# Fitting an antibody to a monooxygenase's helices and loop

How does one binder grip both a greasy surface and a polar stretch of backbone? This site combines helices rich in hydrophobic side chains, interrupted by arginines, with a loop offering hydrogen bonds. The target is an antibiotic biosynthesis monooxygenase family protein from Streptosporangiales, possibly one domain of it.

Target sequence: MIAVTRFTVPAEEAESFTGQARSVLTALETMPGHDGGRLARAMDDQDLWLMITEWEGAGFYRRALSNFEVRMAILPLMTYMINEPGAYEPV

Starting antibody Fv: VH: EVQLVESGGGLVQPDGSLRLSCAVSGYTYNPRVQWNWIRQAPGKGLEWVASVTSDGIPLYNPSVKGRITISRDDSKNTFYLQMNSLRAEDTAVYYCARDLFRGGTFAIDVWGQGTLVTVSS VL: DIQLTQSPSSLSASVGDRVTITCRASQSNLAFGINDVNWYQQKPGKAPKLLIYATSRLQSGVPSRFSGSGSGTDFTLTISSLQPEDFATYYCQQDYFGILTFGQGTKVEIK

Here is the predicted structure of the unmutated complex.
Amino acid sequence: MIAVTRFTVPAEEAESFTGQARSVLTALETMPGHDGGRLARAMDDQDLWLMITEWEGAGFYRRALSNFEVRMAILPLMTYMINEPGAYEPV
Amino acid sequence: EVQLVESGGGLVQPDGSLRLSCAVSGYTYNPRVQWNWIRQAPGKGLEWVASVTSDGIPLYNPSVKGRITISRDDSKNTFYLQMNSLRAEDTAVYYCARDLFRGGTFAIDVWGQGTLVTVSS
Amino acid sequence: DIQLTQSPSSLSASVGDRVTITCRASQSNLAFGINDVNWYQQKPGKAPKLLIYATSRLQSGVPSRFSGSGSGTDFTLTISSLQPEDFATYYCQQDYFGILTFGQGTKVEIK
Repeated sequence: MIAVTRFTVPAEEAESFTGQARSVLTALETMPGHDGGRLARAMDDQDLWLMITEWEGAGFYRRALSNFEVRMAILPLMTYMINEPGAYEPV
Repeated sequence: EVQLVESGGGLVQPDGSLRLSCAVSGYTYNPRVQWNWIRQAPGKGLEWVASVTSDGIPLYNPSVKGRITISRDDSKNTFYLQMNSLRAEDTAVYYCARDLFRGGTFAIDVWGQGTLVTVSS
Repeated sequence: DIQLTQSPSSLSASVGDRVTITCRASQSNLAFGINDVNWYQQKPGKAPKLLIYATSRLQSGVPSRFSGSGSGTDFTLTISSLQPEDFATYYCQQDYFGILTFGQGTKVEIK
């Protein structure tokens, strides 16, 4: 299972955002079923960022999102998040 | 047993300022708690105004951002709502409230009795 | 952004009736997809009181005639057998990473 979340981040906030996004990846890495994670910035739009994580299944991802430390780590990112489909099944 | 008591309400003129206080008792520090101000205009529903996390991070309803500031005492036993440039639509009962993380979400499990703010024309 | 709309806005029922109140979000939270709802009871002149948290979990001290269910955008509060002390206004509420949204309320009147 693949989870994707995109963000719009002003250039002047990019350093702070990167630290916050890394804290989310670190928190998710400790969760059962976690199978990888990356943070990337769009090459053609420097305000657009992507977080991608991999999970053994959708249930593992859902349970990870209900973890207190994970939710508190995500909280500072909410102002940047793009509200779009983020859960994908490999084909 | 956690108790919340609001104070500082009253009558204020338009464009005036008011500071509300929430005194917290029976509380031991818990990182899974955050503090809210919720208001209710006469005959209307509940509206979230502002929150502060256990680590002191403020969050605001966009409708009040720039006019309202939430803050917390260094002792963490009192938190405040500073309201500036008050308008008639700010007339409401203001509740302070404890938000507790359980079952994968926050929910408000303790409310104060409320304090009335009236902005007269 | 996300609005919570309750149905009905008011109702009148007899003691012993089954009452169902719905709460609909204008859209689902898809980014880090968390869509739980809490329910509160408010009696005239009093502060609200938590009934149900995390969609379906009963708050301590709340009678078991109250129950909650739902997912995504559609949530319900059910009172299985209405009692005289249950006349009140009921609010649904959603927390999404520190943003709190309330439904407009449902007034329950007992005949």

Every structure and binding outcome here is computed, not measured. Numbering is sequential along each chain. Antibody residues carry VH or VL, and all others belong to the target. Each design is built on, and compared with, the working design, the best so far.

## Design 1

What do VH Thr53His, VH Gly104Pro and VL Ile34Tyr do together? They are predicted to weaken binding greatly, and no reliable pose emerges. Proline lacks an amide hydrogen and restricts the backbone, which could disturb the hydrogen bond from VH Gly104 to Arg71. Tyrosine may also crowd Leu65 and Arg71, where VL Ile34 rests.

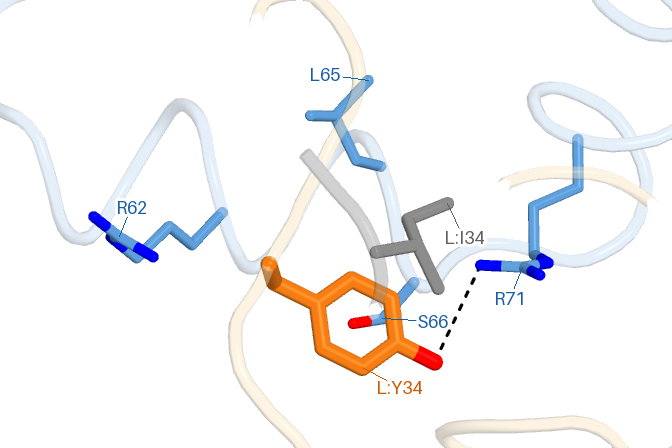
VL Ile34Tyr near Leu65 and Arg71, with the old side chain gray, the new one orange and target residues blue. Dashes in these pictures mark polar contacts in a single prediction; the text follows the consensus of the predictions, so the two can differ.

## Design 2

How about VH Pro31Tyr, VH Thr105Trp and VL Ala31Val? Predicted binding falls sharply, with no trustworthy pose. The two VH residues originally just graze Phe68 and Arg71, while VL Ala31 lies against Met81 and bonds to Asn83 through its backbone. All three grow, so crowding is plausible.

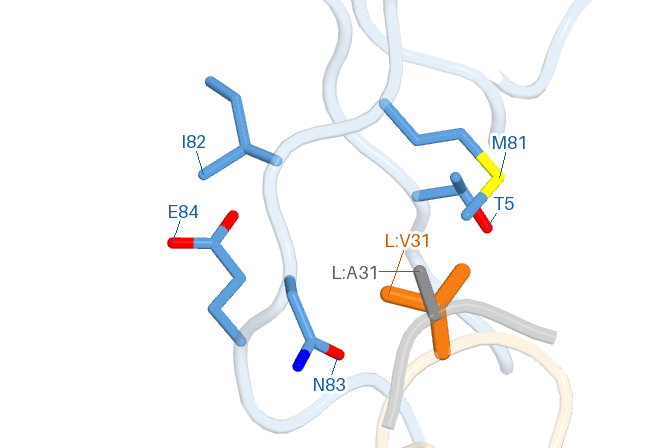
VL Ala31Val beside Thr5, Met81 and Asn83.

## Design 3

What follows from VL Ile34Val and VL Phe97Ile? The pair is predicted to strengthen binding and enters the working design. Both positions give up Arg71. VL Val34 keeps Leu65, while VL Ile97 keeps Ile74 and Met78 and adds Leu75.

Backbone bonds to Arg71 and Asn83 disappear, but VL Asn29 and VL Ala31 now pair backbones with Gly86 and Glu84. Smaller hydrophobic side chains may let the antibody settle differently against the target's loop.

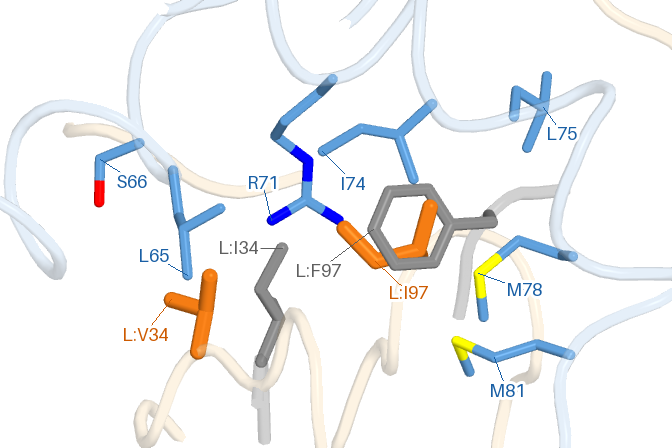
VL Phe97Ile and VL Ile34Val among Leu65, Ile74, Leu75 and Met78.

## Design 4

What happens with VH Arg32Ser and VL Asp95Glu? A large weakening of binding is predicted. VH Ser32 still touches Phe68, but VL Glu95 loses aspartate's salt bridge to Arg71, and VL Ala31 loses its bond to Glu84. Keeping a charge need not preserve its geometry, though either substitution could be responsible.

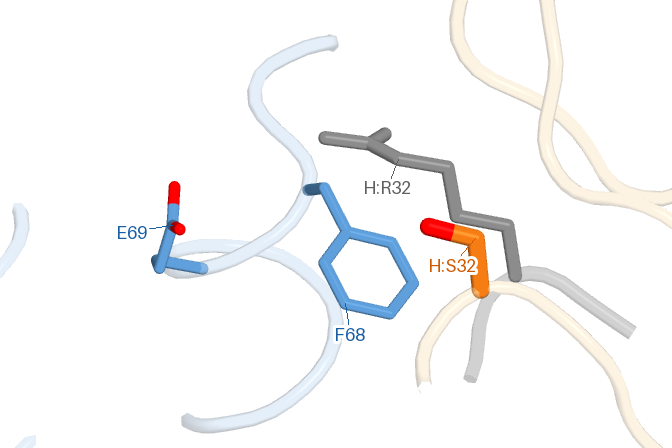
VH Arg32Ser near Phe68 and Glu69.

## Design 5

How do VL Leu30Lys and VL Ile97Phe fare? They are predicted to weaken binding. Lysine trades leucine's contacts with Asn83 and Glu84 for Pro85, and phenylalanine exchanges Leu75 for Arg71. The backbone bond to Gly86 also goes, suggesting a looser hold on the loop.

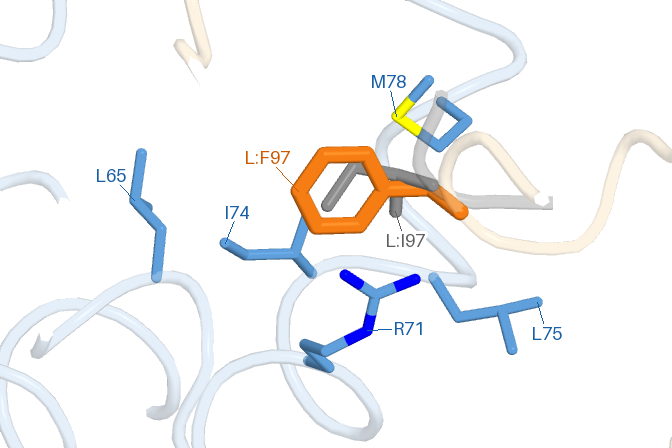
VL Ile97Phe beside Arg71, Ile74, Leu75 and Met78.

## Design 6

What comes of VL Ala31Ile and VL Gly33Arg? Predicted binding weakens. VL Ile31 reaches Met81, Ile82 and Asn83 but gives up alanine's Thr5 contact and backbone bond to Glu84. VL Arg33 only brushes the like-charged Arg62. Added bulk may hinder backbone pairing here.

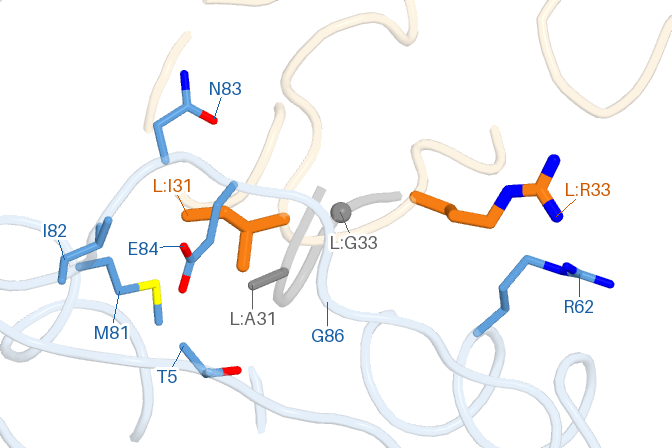
VL Ala31Ile and VL Gly33Arg near Arg62, Met81 and Glu84.

## Design 7

What is the effect of VH Arg32Glu, VL Phe32Leu and VL Gly33Pro? The trio is predicted to strengthen binding, and this becomes the working design. VH Glu32 retains Phe68. VL Leu32 keeps Met81 but leaves phenylalanine's other partners, including Thr5 and Phe7, for Leu65 and Met78.

VL Pro33 sits against Tyr61, Arg62 and Leu65, where glycine hardly made contact, and its ring may stiffen the antibody loop. Backbone bonds to Arg71 and Asn83 return, while the VL Asp95 salt bridge goes. No substitution can be credited alone.

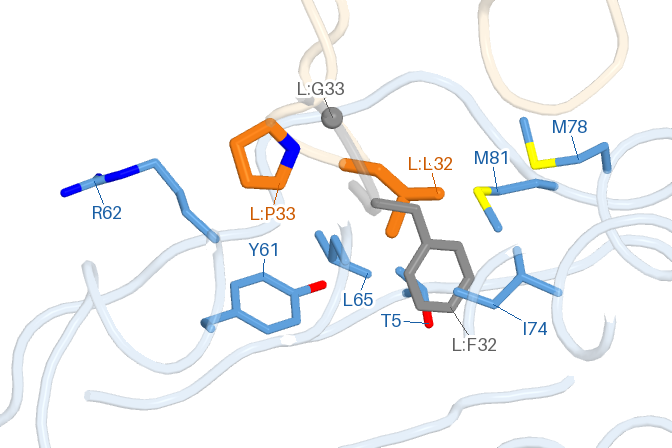
VL Phe32Leu and VL Gly33Pro among Tyr61, Arg62, Leu65, Met78 and Met81.

## Design 8

Where do VH Leu59Val, VL Pro33Ala and VL Ile97Ala lead? Binding is predicted to weaken greatly. VH Val59 keeps Leu75, but VL Ala33 merely skims Leu65, and VL Ala97 loses Arg71, Ile74 and Leu75, holding only Met78. Methyl groups probably leave these spaces underfilled.

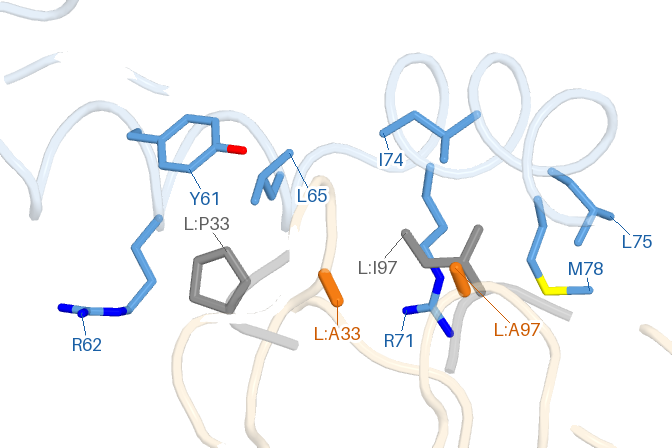
VL Ile97Ala and VL Pro33Ala near Tyr61, Leu65, Ile74 and Met78.

## Design 9

What about VH Pro31Ile, VH Ile57Pro and VL Leu32Asp? Predicted binding drops steeply, and the pose becomes uncertain. Both VH positions start at the interface's fringe, whereas VL Leu32 nestles among Leu65, Met78 and Met81. Burying a carboxylate there would be costly, making aspartate the likeliest cause.

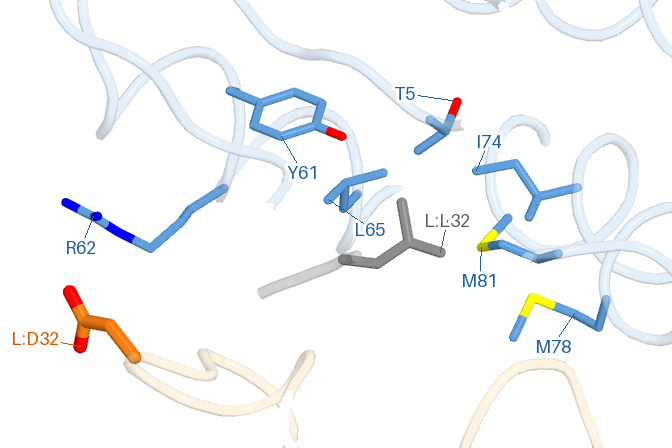
VL Leu32Asp, laid onto the earlier design's pose, among Leu65, Met78 and Met81.

## Design 10

How does the interface respond to VH Ile57Leu and VL Ile97Phe? Predicted binding is about unchanged, and the working design stays. VH Leu57 gains a hold on Leu75 and Pro76 as VH Leu59 loses Leu75. VL Phe97 swaps Leu75 for Leu65. These look like even hydrophobic trades, and they cast suspicion on the lysine in design 5, although the background differs.

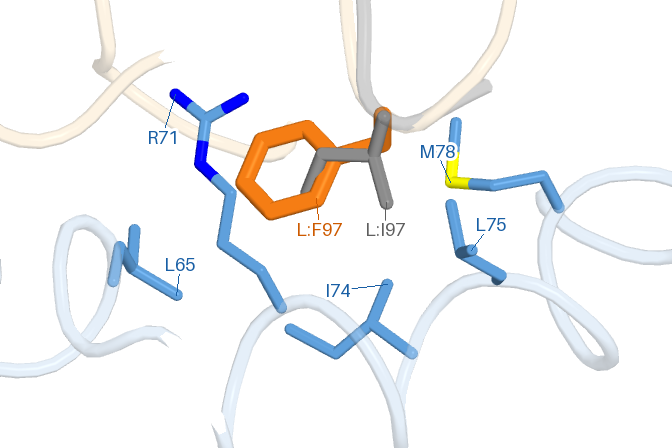
VL Ile97Phe near Leu65, Arg71, Ile74 and Met78.

## Design 11

And VH Ile57Leu with VL Leu30Thr? Binding is predicted to stay much the same, so neither is kept. VH Leu57 meets Pro76, while VL Thr30 only skims Asn83 through Gly86, losing leucine's packing and backbone bonds. The contacts do not explain why this costs so little.

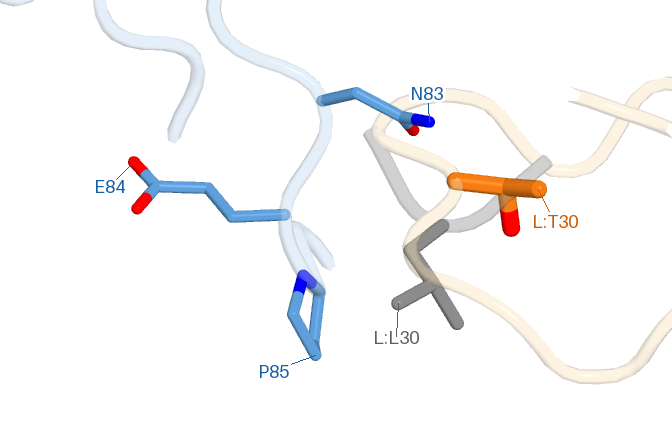
VL Leu30Thr beside Asn83, Glu84 and Pro85.

## Design 12

What results from VH Phe101Leu, VL Gln27Lys and VL Leu32Ile? Much weaker binding is predicted, without a dependable pose. VL Gln27 is peripheral, but the VH Phe101 ring covers Asn67, Phe68 and Arg71, and VL Leu32 fits between Leu65, Met78 and Met81. Losing the flat ring or moving a branch could spoil the fit.

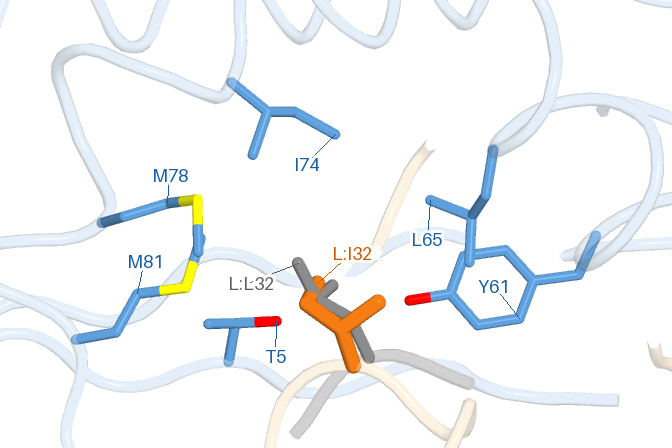
VL Leu32Ile among Leu65, Met78 and Met81.

## Design 13

What do VL Leu30Lys, VL Pro33Gly and VL Ile97Phe bring? They are predicted to weaken binding severely, leaving the pose unresolved. Design 10 tolerates the phenylalanine, so suspicion falls on lysine beside the target's loop and on glycine, which removes the ring that meets Tyr61, Arg62 and Leu65.

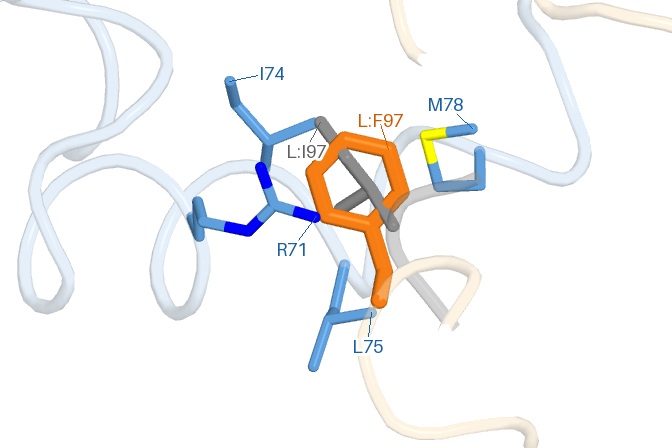
VL Ile97Phe near Arg71, Ile74, Leu75 and Met78.

## Design 14

How do VH Pro31Tyr, VL Ala31Tyr and VL Tyr96Val play out? Predicted binding is far weaker, and no credible pose appears. Tyrosine may not fit where VL Ala31 approaches Met81 and Glu84, and valine may fall short of Met78, which VL Tyr96 touches. The VH substitution could also contribute.

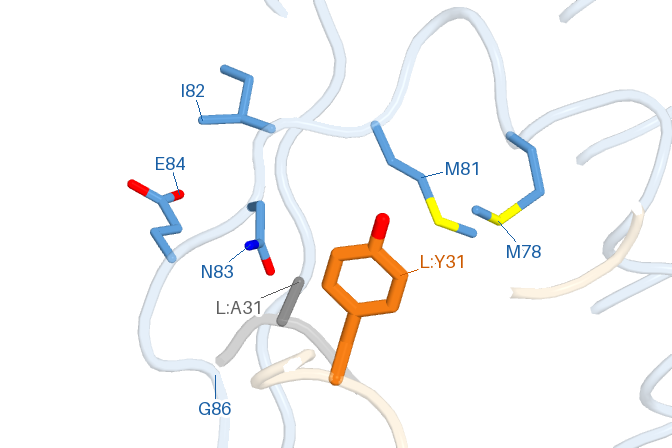
VL Ala31Tyr near Met81, Asn83 and Glu84.

## Design 15

What changes with VH Pro31Val and VL Asn29Asp? The pair is predicted to weaken binding greatly. VL Asp29 turns a glancing contact with Asn83 into a hydrogen bond, and the VL Asp95 salt bridge returns. VH Val31 loses proline's faint touch on Phe68, and VL Val34 loses an Arg71 contact present since design 7. These changes hardly explain the drop; proline may be shaping its own loop.

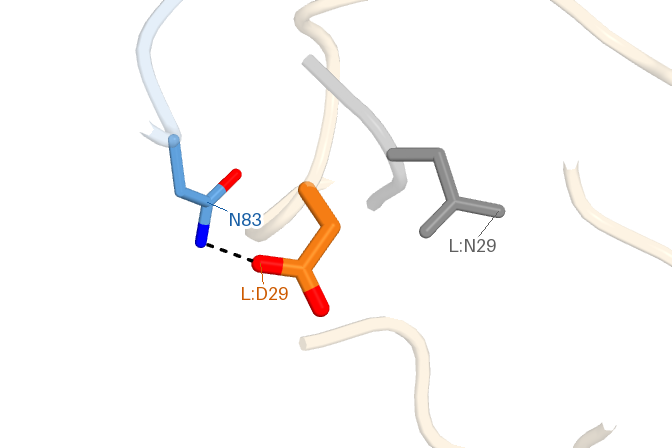
VL Asn29Asp beside Asn83.

## Design 16

What of VH Glu32Met, VL Leu30Lys and VL Ala31Met? Predicted binding weakens sharply, and the pose shifts. VH Met32 keeps Phe68, but both VL positions lose their backbone bonds to the target's loop, and VL Val34 leaves Leu65 and Arg71. The longer VL side chains may push the partners out of register.

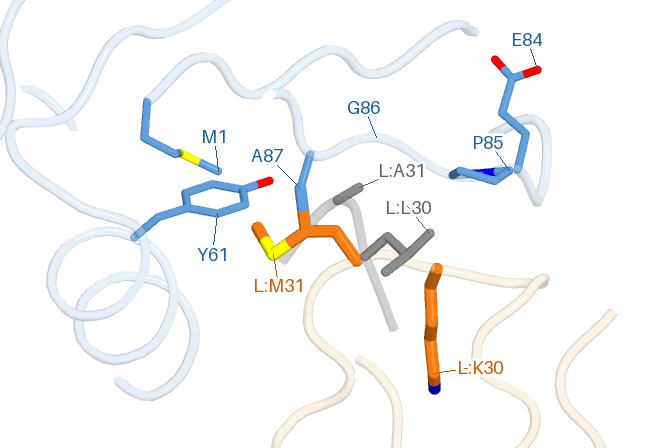
VL Ala31Met and VL Leu30Lys near Tyr61, Glu84 and Pro85, with the old binder laid onto the new pose.

## Design 17

What happens with VH Pro31Arg, VH Phe101Arg and VL Leu30Phe? A large loss of binding is predicted, in a shifted pose. VH Arg31 gains Phe68 and a salt bridge to Glu69, but VH Arg101 trades the ring's packing for a hydrogen bond to the Ser66 backbone. VL Phe30 moves onto Met81 and Asn83, and backbone pairing with Glu84 and Gly86 disappears. The new polar contacts apparently cannot repay these losses.

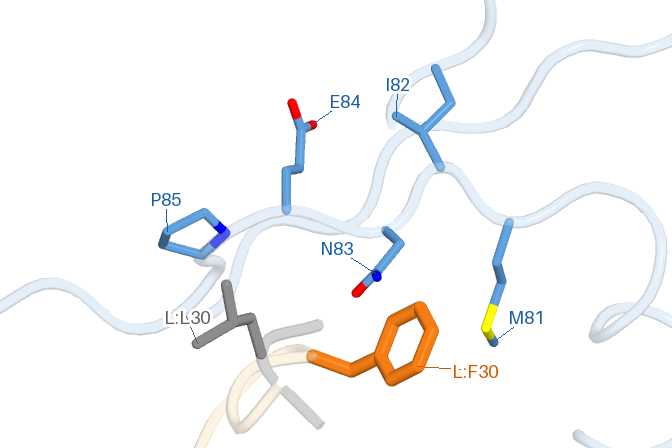
VL Leu30Phe near Met81, Asn83 and Pro85.

## What this target wants

Design 7 is the overall best, with a confidently modelled interface and far stronger predicted binding than the start. It carries VH Arg32Glu, VL Phe32Leu, VL Gly33Pro, VL Ile34Val and VL Phe97Ile.

Final sequence: VH: EVQLVESGGGLVQPDGSLRLSCAVSGYTYNPEVQWNWIRQAPGKGLEWVASVTSDGIPLYNPSVKGRITISRDDSKNTFYLQMNSLRAEDTAVYYCARDLFRGGTFAIDVWGQGTLVTVSS VL: DIQLTQSPSSLSASVGDRVTITCRASQSNLALPVNDVNWYQQKPGKAPKLLIYATSRLQSGVPSRFSGSGSGTDFTLTISSLQPEDFATYYCQQDYIGILTFGQGTKVEIK

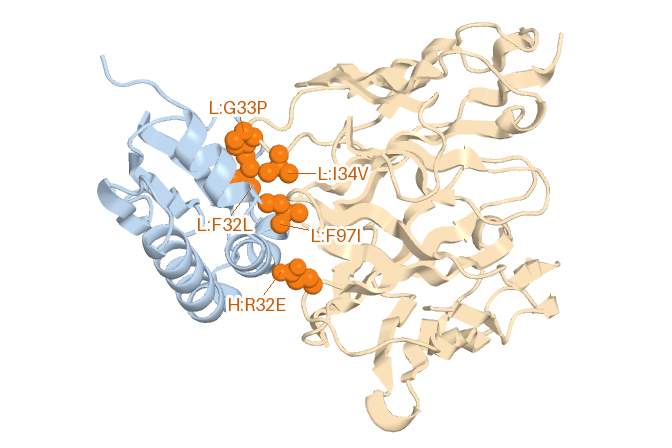
The final complex, target pale blue and binder pale orange, with side chains that differ from the start as orange spheres.

The predictions favor compact hydrophobic side chains against the helices: VL Leu32 among Leu65, Met78 and Met81, VL Pro33 against Tyr61 and Arg62, and VL Val34 on Leu65. VL position 97 takes isoleucine or phenylalanine against Ile74 and Met78, alongside VL Tyr96. VH Phe101 and VH Phe106 supply aromatic cover for Phe68, VH Leu59 meets Leu75, and VH Gly104 bonds to Arg71.

Along Asn83 to Gly86, the models favor backbone pairing, with a small VL Ala31 and an uncharged residue of modest size at VL position 30. They disfavor designs that enlarge VL Ala31, put lysine at VL position 30 or aspartate at VL position 32, or replace VH Pro31, VH Phe101 or VL Pro33, though none of these substitutions is tested alone. Extra salt bridges do not make up for lost fit in these predictions.